Biochemist: The target is an EGF-like domain-containing protein from Bacteroidota, and the binder is a 64-residue minibinder.
Target sequence: MMSRNLLVIPVTLLMLTLTNCGDRRSCDDVVCGNNQSCINGNCYCLDGYEGPECQSIAAQKYVGNYTVVANCFQGSYIGAPFDFILWDGAYPNRVTFGNFMNQGSVDAFIYTSPANEGNIIEFAVNRGSFQANVSGQYLNNTGAGDILLNVQYYFGSQYGECQLTYYKQ
Starting binder: MEIFQSPKFIKVYQLARELFDKIKDDPSGAKELKKYMDELHENAQNEEFKDKLIKKLEKIIKER

Folding the sequences together gives this model.
Amino acid sequence: MMSRNLLVIPVTLLMLTLTNCGDRRSCDDVVCGNNQSCINGNCYCLDGYEGPECQSIAAQKYVGNYTVVANCFQGSYIGAPFDFILWDGAYPNRVTFGNFMNQGSVDAFIYTSPANEGNIIEFAVNRGSFQANVSGQYLNNTGAGDILLNVQYYFGSQYGECQLTYYKQ
Amino acid sequence: MEIFQSPKFIKVYQLARELFDKIKDDPSGAKELKKYMDELHENAQNEEFKDKLIKKLEKIIKER
Repeated sequence: MMSRNLLVIPVTLLMLTLTNCGDRRSCDDVVCGNNQSCINGNCYCLDGYEGPECQSIAAQKYVGNYTVVANCFQGSYIGAPFDFILWDGAYPNRVTFGNFMNQGSVDAFIYTSPANEGNIIEFAVNRGSFQANVSGQYLNNTGAGDILLNVQYYFGSQYGECQLTYYKQ
Repeated sequence: MEIFQSPKFIKVYQLARELFDKIKDDPSGAKELKKYMDELHENAQNEEFKDKLIKKLEKIIKER
């Protein structure tokens, strides 16, 4: 004979729901540390800052020399097998590719998620006959600082779709 | 495409990578290098300009 304690479950679930629904905090009495702002009573890193005390500049982890390996699903890779990324100190969430796909220096933006991680790279290039949309990510799980970029580009009438892996030296 | 793969363009870029290794932790140096890469791109078809930029970069690398 199966015993059923269903009445206990509904009461417990209702109690949890009530406590969750009624508890919203204001920022009026909240003092956040450097590079932080308050949202709904909690302190979060400002855009471009990361780490437990928001002390790390998201752009800086991207700085380095890279070997570039391309896999194109359409078209061909028109860039060099190497690049570098630098940070000019202007914005914590902006880096510069030294010679992106042989098109010269290109500014790229880093997005700090609500989880205080600057792991998303997104940018567009509009430069003469070259146009590109790029979305990418910092590859945390390698521990090497590698980057994966998904690129859709036009070069004149040529169209390409490539995945670029930036292997940090 | 061929312009950006020319021997002198590639040489400037290789020197820029070498300079980068010396300045990567210095934002003012990074601004300077960004300027050189922009100049290379703007002057990609100018052989005399690329020759001057090569000599400039070689001097900067030697002095740092």
Every structure here is computed, and every verdict on binding is too: it reflects how a structure prediction model judged the interface, not a measurement. The first mutant carries two helix 2 edits, methionine 37 to tryptophan and aspartate 38 to asparagine. What do they do?

Structural biologist: In the starting design, Met37 packs against the target's Phe84 and Asp38 hydrogen-bonds to its Ser105. The mutant ranks worse, so the start remains the incumbent. Neither new side chain settles into a reliable position. Tryptophan's bulk may be hard to house, but the two edits can't be separated.

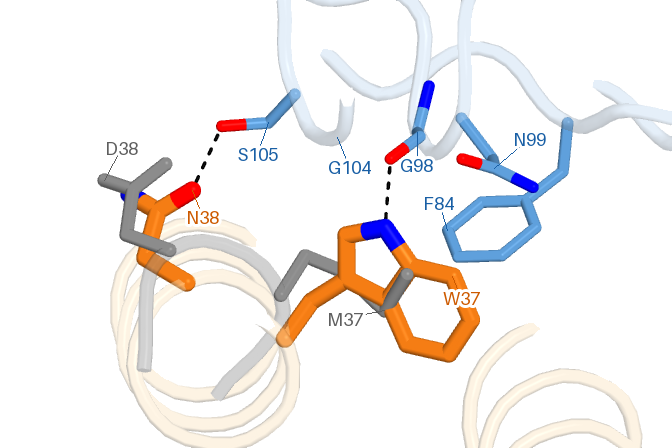
Methionine 37 to tryptophan and aspartate 38 to asparagine, with the old side chains gray, the new ones orange, and the target's Phe84, Gly98, Asn99, Gly104 and Ser105 blue. Dashes in these pictures mark polar contacts in a single prediction; some don't hold up in repeat predictions, and the text doesn't count them.

Biochemist: Next, in the N-terminal loop: phenylalanine 4 to tyrosine with glutamine 5 to lysine.

Structural biologist: Both old residues make only slight contact, Phe4 with the target's Asn102 and Gln103, Gln5 with its Ile78 and Asn102. The pair is predicted to be harmless but no improvement, and the incumbent stays. Tyr4 now packs on target residues Gly79, Ala80, Pro81 and Asn102, while Lys5 finds no lasting partner. The binder's Met1 loses Ile78 and Phe155, so gains and losses may cancel.

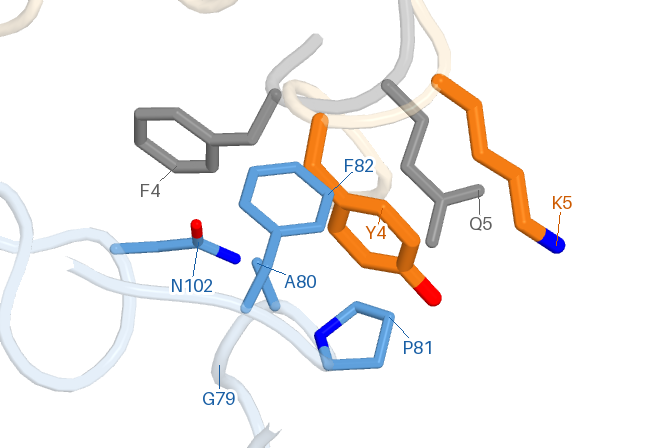
Phenylalanine 4 to tyrosine and glutamine 5 to lysine, with the old binder laid onto the new pose, near the target's Gly79, Ala80, Pro81, Phe82 and Asn102.

Biochemist: Back to helix 2, with alanine 30 to phenylalanine and methionine 37 to valine.

Structural biologist: Ala30 sits against the target's Leu86, and Met37 against its Phe84. This mutant is expected to be a weaker binder and is dropped. Neither Phe30 nor Val37 is placed with confidence, so the contacts can't say which edit hurts. One adds bulk and the other removes it, and either could disturb the packing.

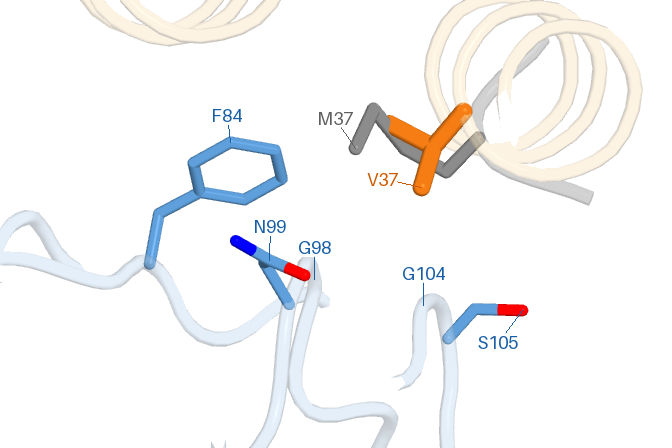
Methionine 37 to valine, with the target's Phe84, Gly98, Asn99, Gly104 and Ser105.

Biochemist: Now arginine 17 to phenylalanine in helix 1, plus proline 27 to leucine in helix 2.

Structural biologist: Arg17 hydrogen-bonds to the target's Asn65 and lies over Phe82 and Phe84. Pro27 rests on its Trp87. Together the edits are predicted to strengthen binding, and both carry forward in a new incumbent. Phe17 packs on target residues Phe82, Asp83 and Phe84, and Leu27 reaches Asp88 as well as Trp87. Extra hydrophobic surface facing aromatic residues probably helps, though the credit can't be divided.

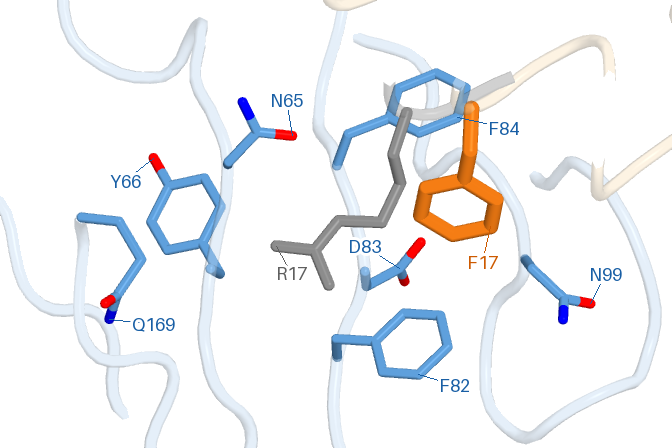
Arginine 17 to phenylalanine, with the target's Asn65, Tyr66, Phe82, Asp83, Phe84, Asn99 and Gln169.

Biochemist: What about alanine 30 to leucine, on its own?

Structural biologist: In the incumbent, Ala30 only grazes the target's Leu86, Trp87 and Asp88. Leucine is predicted to be strongly damaging, and the incumbent stands. Leu30 has no dependable placement. The likely reason is that a larger, greasy side chain is poorly accommodated here.

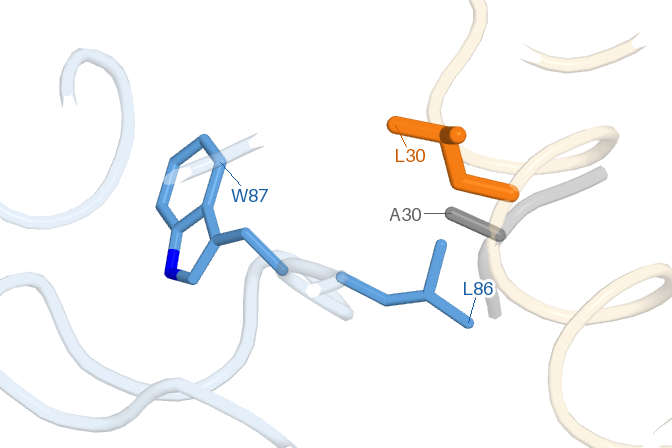
Alanine 30 to leucine, with the target's Leu86 and Trp87.

Biochemist: Two helix 1 edits come next, phenylalanine 9 to aspartate and phenylalanine 17 to methionine.

Structural biologist: Phe9 packs on the target's Gly104, and Phe17 on its Phe82, Asp83 and Phe84. The mutant ranks worse and is set aside. Asp9 makes no stable contact, while Met17 keeps Phe82 and Phe84 but loses Asp83. Reduced packing at both sites may contribute, in shares that can't be assigned.

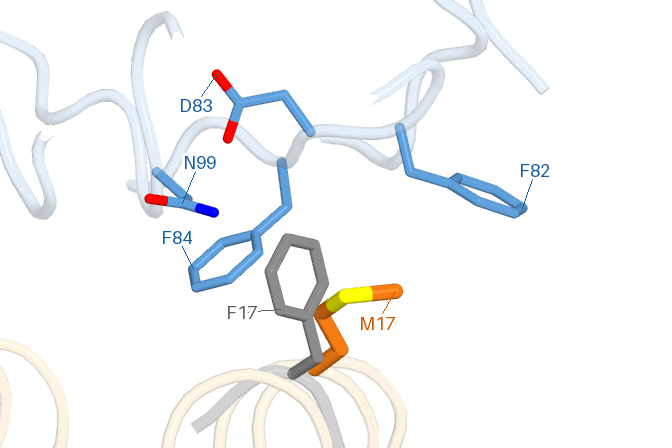
Phenylalanine 17 to methionine, with the target's Phe82, Asp83, Phe84 and Asn99.

Biochemist: And alanine 30 to tryptophan, again alone?

Structural biologist: The old alanine has the same light touch on the target's Leu86, Trp87 and Asp88. Predicted binding weakens greatly, so alanine stays. Trp30 can't be placed reliably, which again suggests that a big hydrophobic group is unwelcome at this spot.

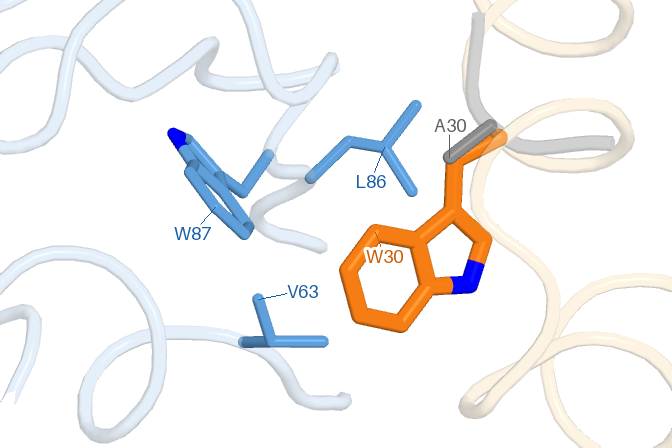
Alanine 30 to tryptophan, with the target's Val63, Leu86 and Trp87.

Biochemist: Then a helix 2 pair, alanine 30 to asparagine and histidine 41 to asparagine.

Structural biologist: Ala30 is as before. His41 packs on the target's Gly104 and Arg127 and hydrogen-bonds to Arg127 and to both the backbone and side chain of Ser105. This mutant ranks far better and becomes the incumbent with both edits. Asn30 hydrogen-bonds to the backbone of the target's Trp87. Asn41 keeps both Ser105 bonds but gives up Gly104 and Arg127. A polar side chain at 30 may suit the exposed backbone there, but the pair shares the credit.

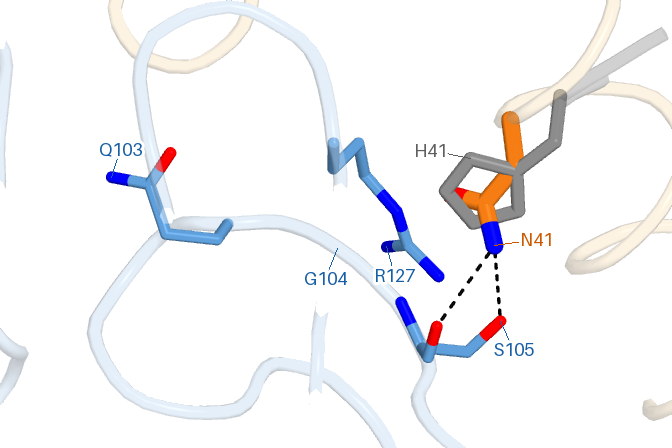
Histidine 41 to asparagine, with the target's Gln103, Gly104, Ser105 and Arg127.

Biochemist: Now two tyrosines: phenylalanine 20 in helix 1 and aspartate 38 in helix 2 are both changed.

Structural biologist: Phe20 packs on the target's Val63, Gly64, Asn65, Phe84, Ile85 and Leu86, whereas Asp38 hardly meets its Ser105. The double edit is predicted to be very harmful and goes no further. Yet Tyr20 gains hydrogen bonds to the backbone of the target's Gly64 and Ile85, and Tyr38 packs on Ser105 and hydrogen-bonds to Asp107. The contacts don't explain the drop.

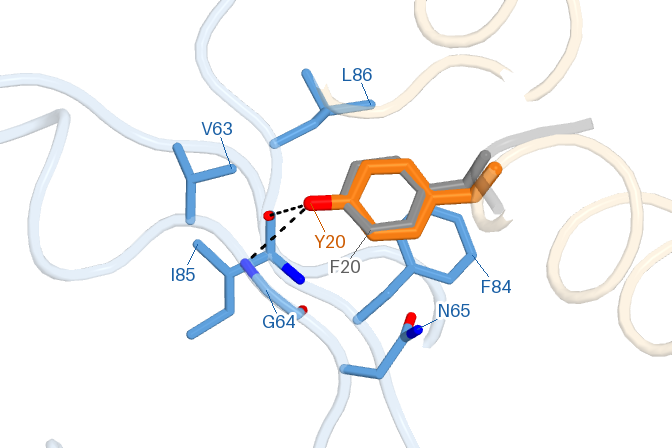
Phenylalanine 20 to tyrosine, with the target's Val63, Gly64, Asn65, Phe84, Ile85 and Leu86.

Biochemist: Lysine 24 to phenylalanine in the loop between the helices, with lysine 34 to proline in helix 2?

Structural biologist: Lys24 brushes the target's Val63 and Asn65. Lys34 does more: it packs on the target's Leu86, Asp88 and Thr96 and forms a salt bridge with Asp107, despite the like charge of Arg94 nearby. The mutant is expected to be a much weaker binder and is rejected. Neither new residue has a trustworthy position. Proline tends to disrupt helices, a plausible cause, though Phe24 isn't cleared.

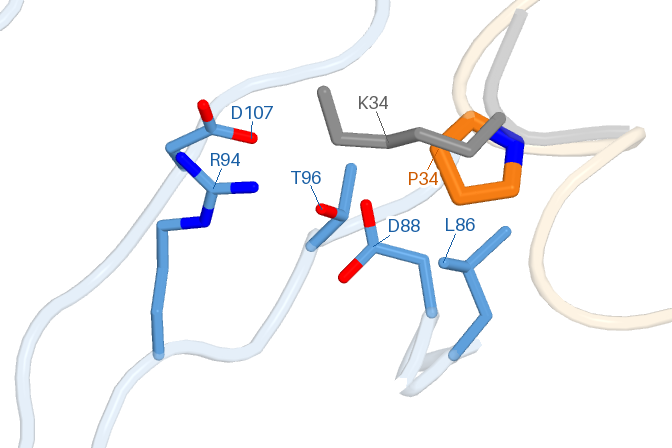
Lysine 34 to proline, with the mutant laid onto the earlier design's pose, near the target's Leu86, Asp88, Arg94, Thr96 and Asp107.

Biochemist: Phenylalanine 17 to histidine is a single edit. How does it fare?

Structural biologist: Phe17 now packs on the target's Asn65, Phe82, Asp83 and Phe84. Histidine is predicted to be tolerated, ranking about level, so the incumbent doesn't change. His17 hydrogen-bonds to the target's Asn65 and still packs on Phe84, but leaves Phe82 and Asp83. The polar contact may make up for the lost packing.

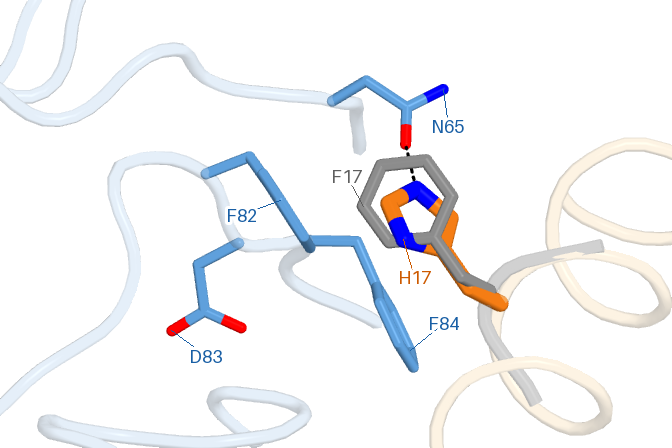
Phenylalanine 17 to histidine, with the target's Asn65, Phe82, Asp83 and Phe84.

Biochemist: Also in helix 1, phenylalanine 9 to glutamate together with phenylalanine 20 to leucine.

Structural biologist: Phe9 touches the target's Gly104, and Phe20 covers Val63, Gly64, Asn65, Phe84, Ile85 and Leu86. Nothing much changes in the ranking, and the incumbent is kept. Glu9 has no steady partner. Leu20 holds on to Gly64, Asn65, Phe84 and Leu86, perhaps because it is still hydrophobic.

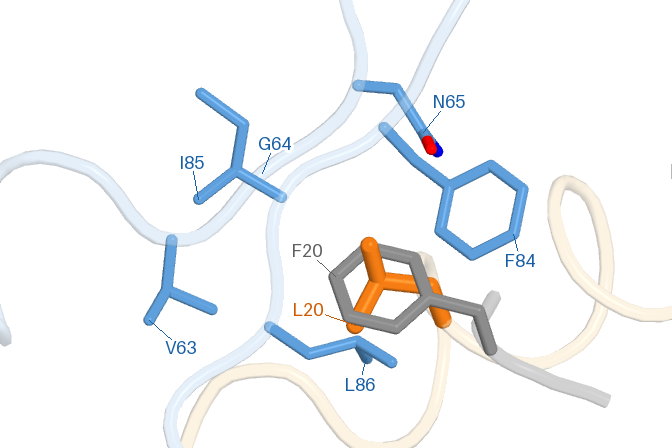
Phenylalanine 20 to leucine, with the target's Val63, Gly64, Asn65, Phe84, Ile85 and Leu86.

Biochemist: Asparagine 41 to aspartate swaps a neutral group for a charged one.

Structural biologist: Asn41 hydrogen-bonds to the backbone and side chain of the target's Ser105. The edit is predicted to weaken binding, and asparagine stays. Asp41 gains a salt bridge with the target's Arg127 and keeps the Ser105 side chain, but loses that residue's backbone. The new charge pairing apparently doesn't repay the change.

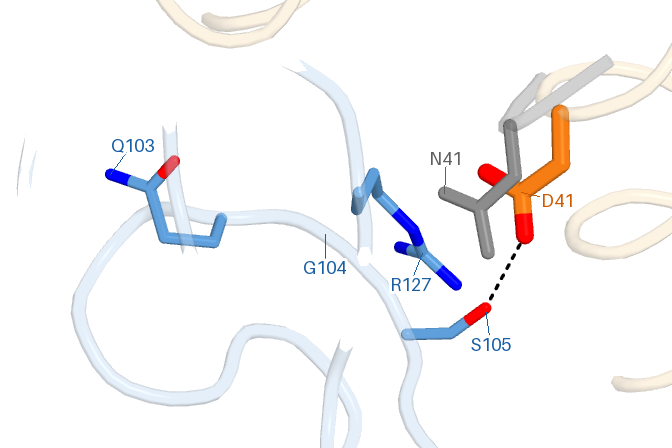
Asparagine 41 to aspartate, with the target's Gln103, Gly104, Ser105 and Arg127.

Biochemist: What follows from tyrosine 13 to leucine in helix 1?

Structural biologist: Tyr13 packs on the target's Phe82, Phe84, Gly98 and Asn99 and hydrogen-bonds to the backbone of Phe82. Leucine ranks worse and isn't adopted. Leu13 keeps only Asn99, so losing the aromatic ring's broad contact is the probable cost.

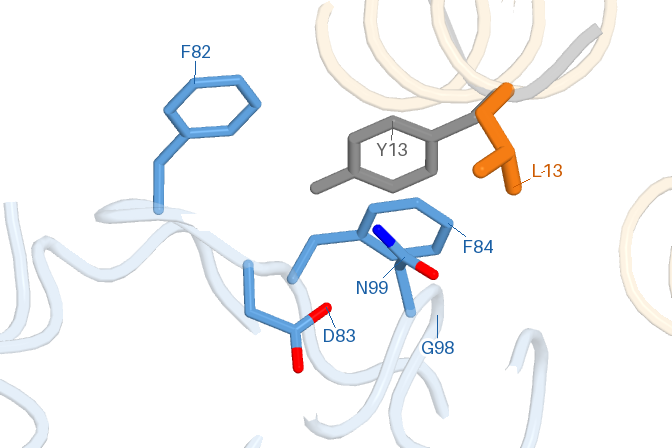
Tyrosine 13 to leucine, with the target's Phe82, Asp83, Phe84, Gly98 and Asn99.

Biochemist: Phenylalanine 4 to leucine, then, with phenylalanine 20 to isoleucine.

Structural biologist: Phe4 packs on the target's Gln103 and Arg127, and Phe20 makes the broad contact already described. The pair is predicted to be damaging, so both phenylalanines remain. Leu4 retains only Gln103. Ile20 keeps the target's Gly64, Asn65, Phe84 and Leu86, exactly what leucine kept there in a mutant that ranked level, so these contacts alone don't account for the result.

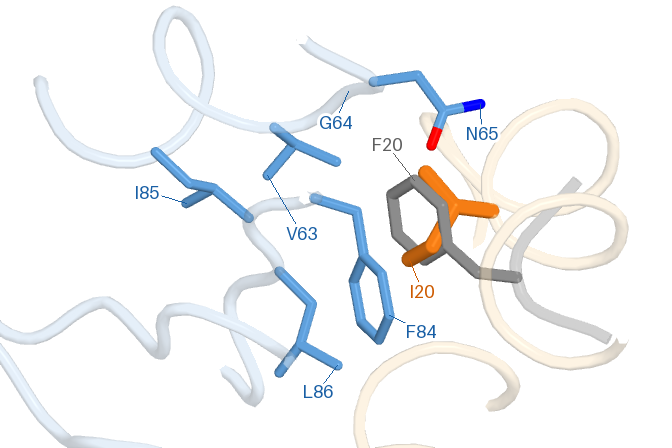
Phenylalanine 20 to isoleucine, with the target's Val63, Gly64, Asn65, Phe84, Ile85 and Leu86.

Biochemist: Tyrosine 13 to phenylalanine removes just a hydroxyl.

Structural biologist: That hydroxyl gives Tyr13 its hydrogen bond to the backbone of the target's Phe82. The edit is predicted to be advantageous, and Phe13 joins the incumbent. The ring still packs on the target's Phe82, Phe84, Gly98 and Asn99, with the hydrogen bond gone. A purely hydrophobic ring may simply suit these aromatic neighbors better.

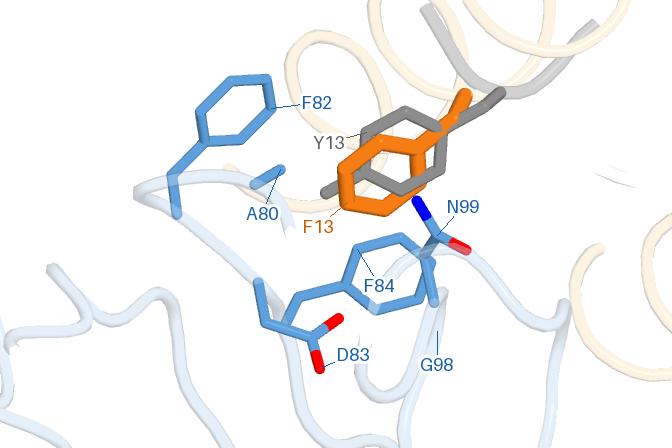
Tyrosine 13 to phenylalanine, with the target's Ala80, Phe82, Asp83, Phe84, Gly98 and Asn99.

Biochemist: Consider glutamine 5 to histidine with phenylalanine 17 to tyrosine.

Structural biologist: Gln5 lightly meets the target's Ile78, Asn102, Gln103 and Phe155. Phe17 packs on Asn65, Phe82, Asp83 and Phe84, and its backbone hydrogen-bonds to Asn65. The mutant ranks about the same, and the incumbent holds. His5 packs on the target's Asn102. Tyr17 preserves all the packing but not the backbone bond, and retaining an aromatic ring may be why little changes.

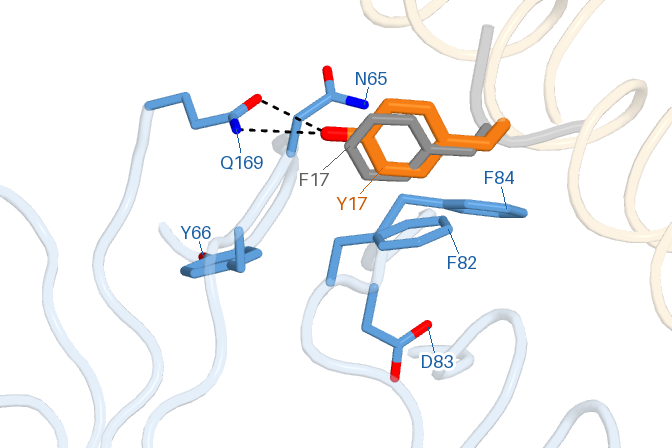
Phenylalanine 17 to tyrosine, in the mutant with histidine 5, with the target's Asn65, Tyr66, Phe82, Asp83, Phe84 and Gln169.

Biochemist: The same tyrosine 17 edit also appears alongside phenylalanine 4 to alanine.

Structural biologist: Phe4 packs on the target's Gln103, Gly104 and Arg127, and Phe17 is as just described. Again the result is roughly even, and neither edit is taken up. Ala4 reaches nothing steadily, while Tyr17 packs as before. Phe4's contacts may be worth little, though a pair can't prove it.

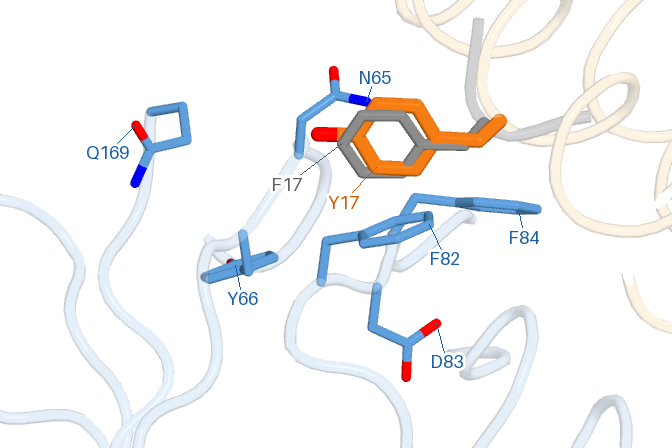
Phenylalanine 17 to tyrosine, in the mutant with alanine 4, with the target's Asn65, Tyr66, Phe82, Asp83, Phe84 and Gln169.

Biochemist: And phenylalanine 4 to leucine with lysine 34 to threonine?

Structural biologist: Phe4 has those same three partners. Lys34 still packs on the target's Leu86, Asp88 and Thr96 and pairs with Asp107. This mutant is predicted to be severely damaging, and the incumbent survives. Leu4 has no steady contact, and Thr34 keeps only Asp88. Losing lysine's positive charge beside acidic residues is a likely factor, but the edits came together.

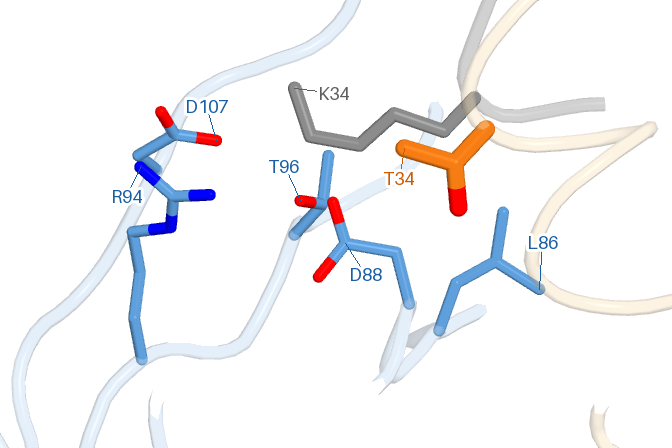
Lysine 34 to threonine, with the target's Leu86, Asp88, Arg94, Thr96 and Asp107.

Biochemist: Which design stands at the end?

Structural biologist: The incumbent with phenylalanine 13, phenylalanine 17, leucine 27, asparagine 30 and asparagine 41. It ranks far better than the start, and its interface is confidently modelled.
Final binder: MEIFQSPKFIKVFQLAFELFDKIKDDLSGNKELKKYMDELNENAQNEEFKDKLIKKLEKIIKER

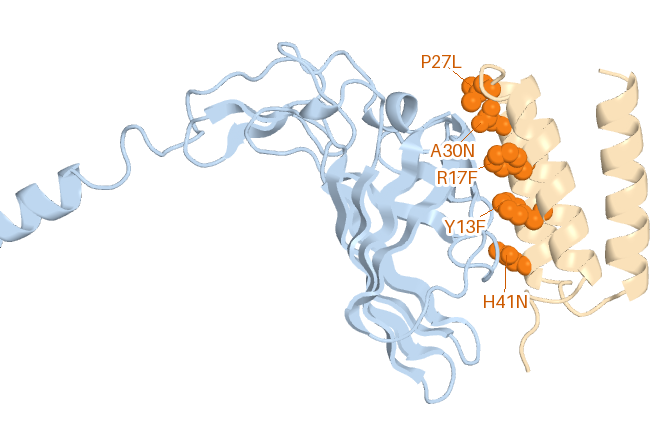
The whole final complex, with the target pale blue, the binder pale orange, and the side chains that differ from the start shown as orange spheres.

Biochemist: So what does this target want from a binder?

Structural biologist: The predictions favor a hydrophobic face on helix 1 against the target's Phe82, Phe84 and Leu86. Position 13 wants an aromatic ring, phenylalanine over tyrosine, and not leucine. Position 17 accepts phenylalanine, histidine or tyrosine, while methionine is doubtful, having been tried only in a pair. Position 20 favors phenylalanine. Leucine looks tolerable, but isoleucine and tyrosine came in losing pairs.

On helix 2, position 30 should avoid large hydrophobic groups: leucine and tryptophan each fail alone, while asparagine can bond to the backbone at the target's Trp87. Position 41 favors neutral asparagine at Ser105 over aspartate. Keeping lysine at 34, near Asp88 and Asp107, is prudent, as is keeping methionine at 37 by Phe84, though their replacements were never tested alone. Leucine 27 arrived with phenylalanine 17, so its own value is open. Positions 4, 5 and 9 seem more forgiving, since some of their edits sit in mutants that rank level. Above all, added contacts don't guarantee a better prediction, as the double tyrosine mutant shows.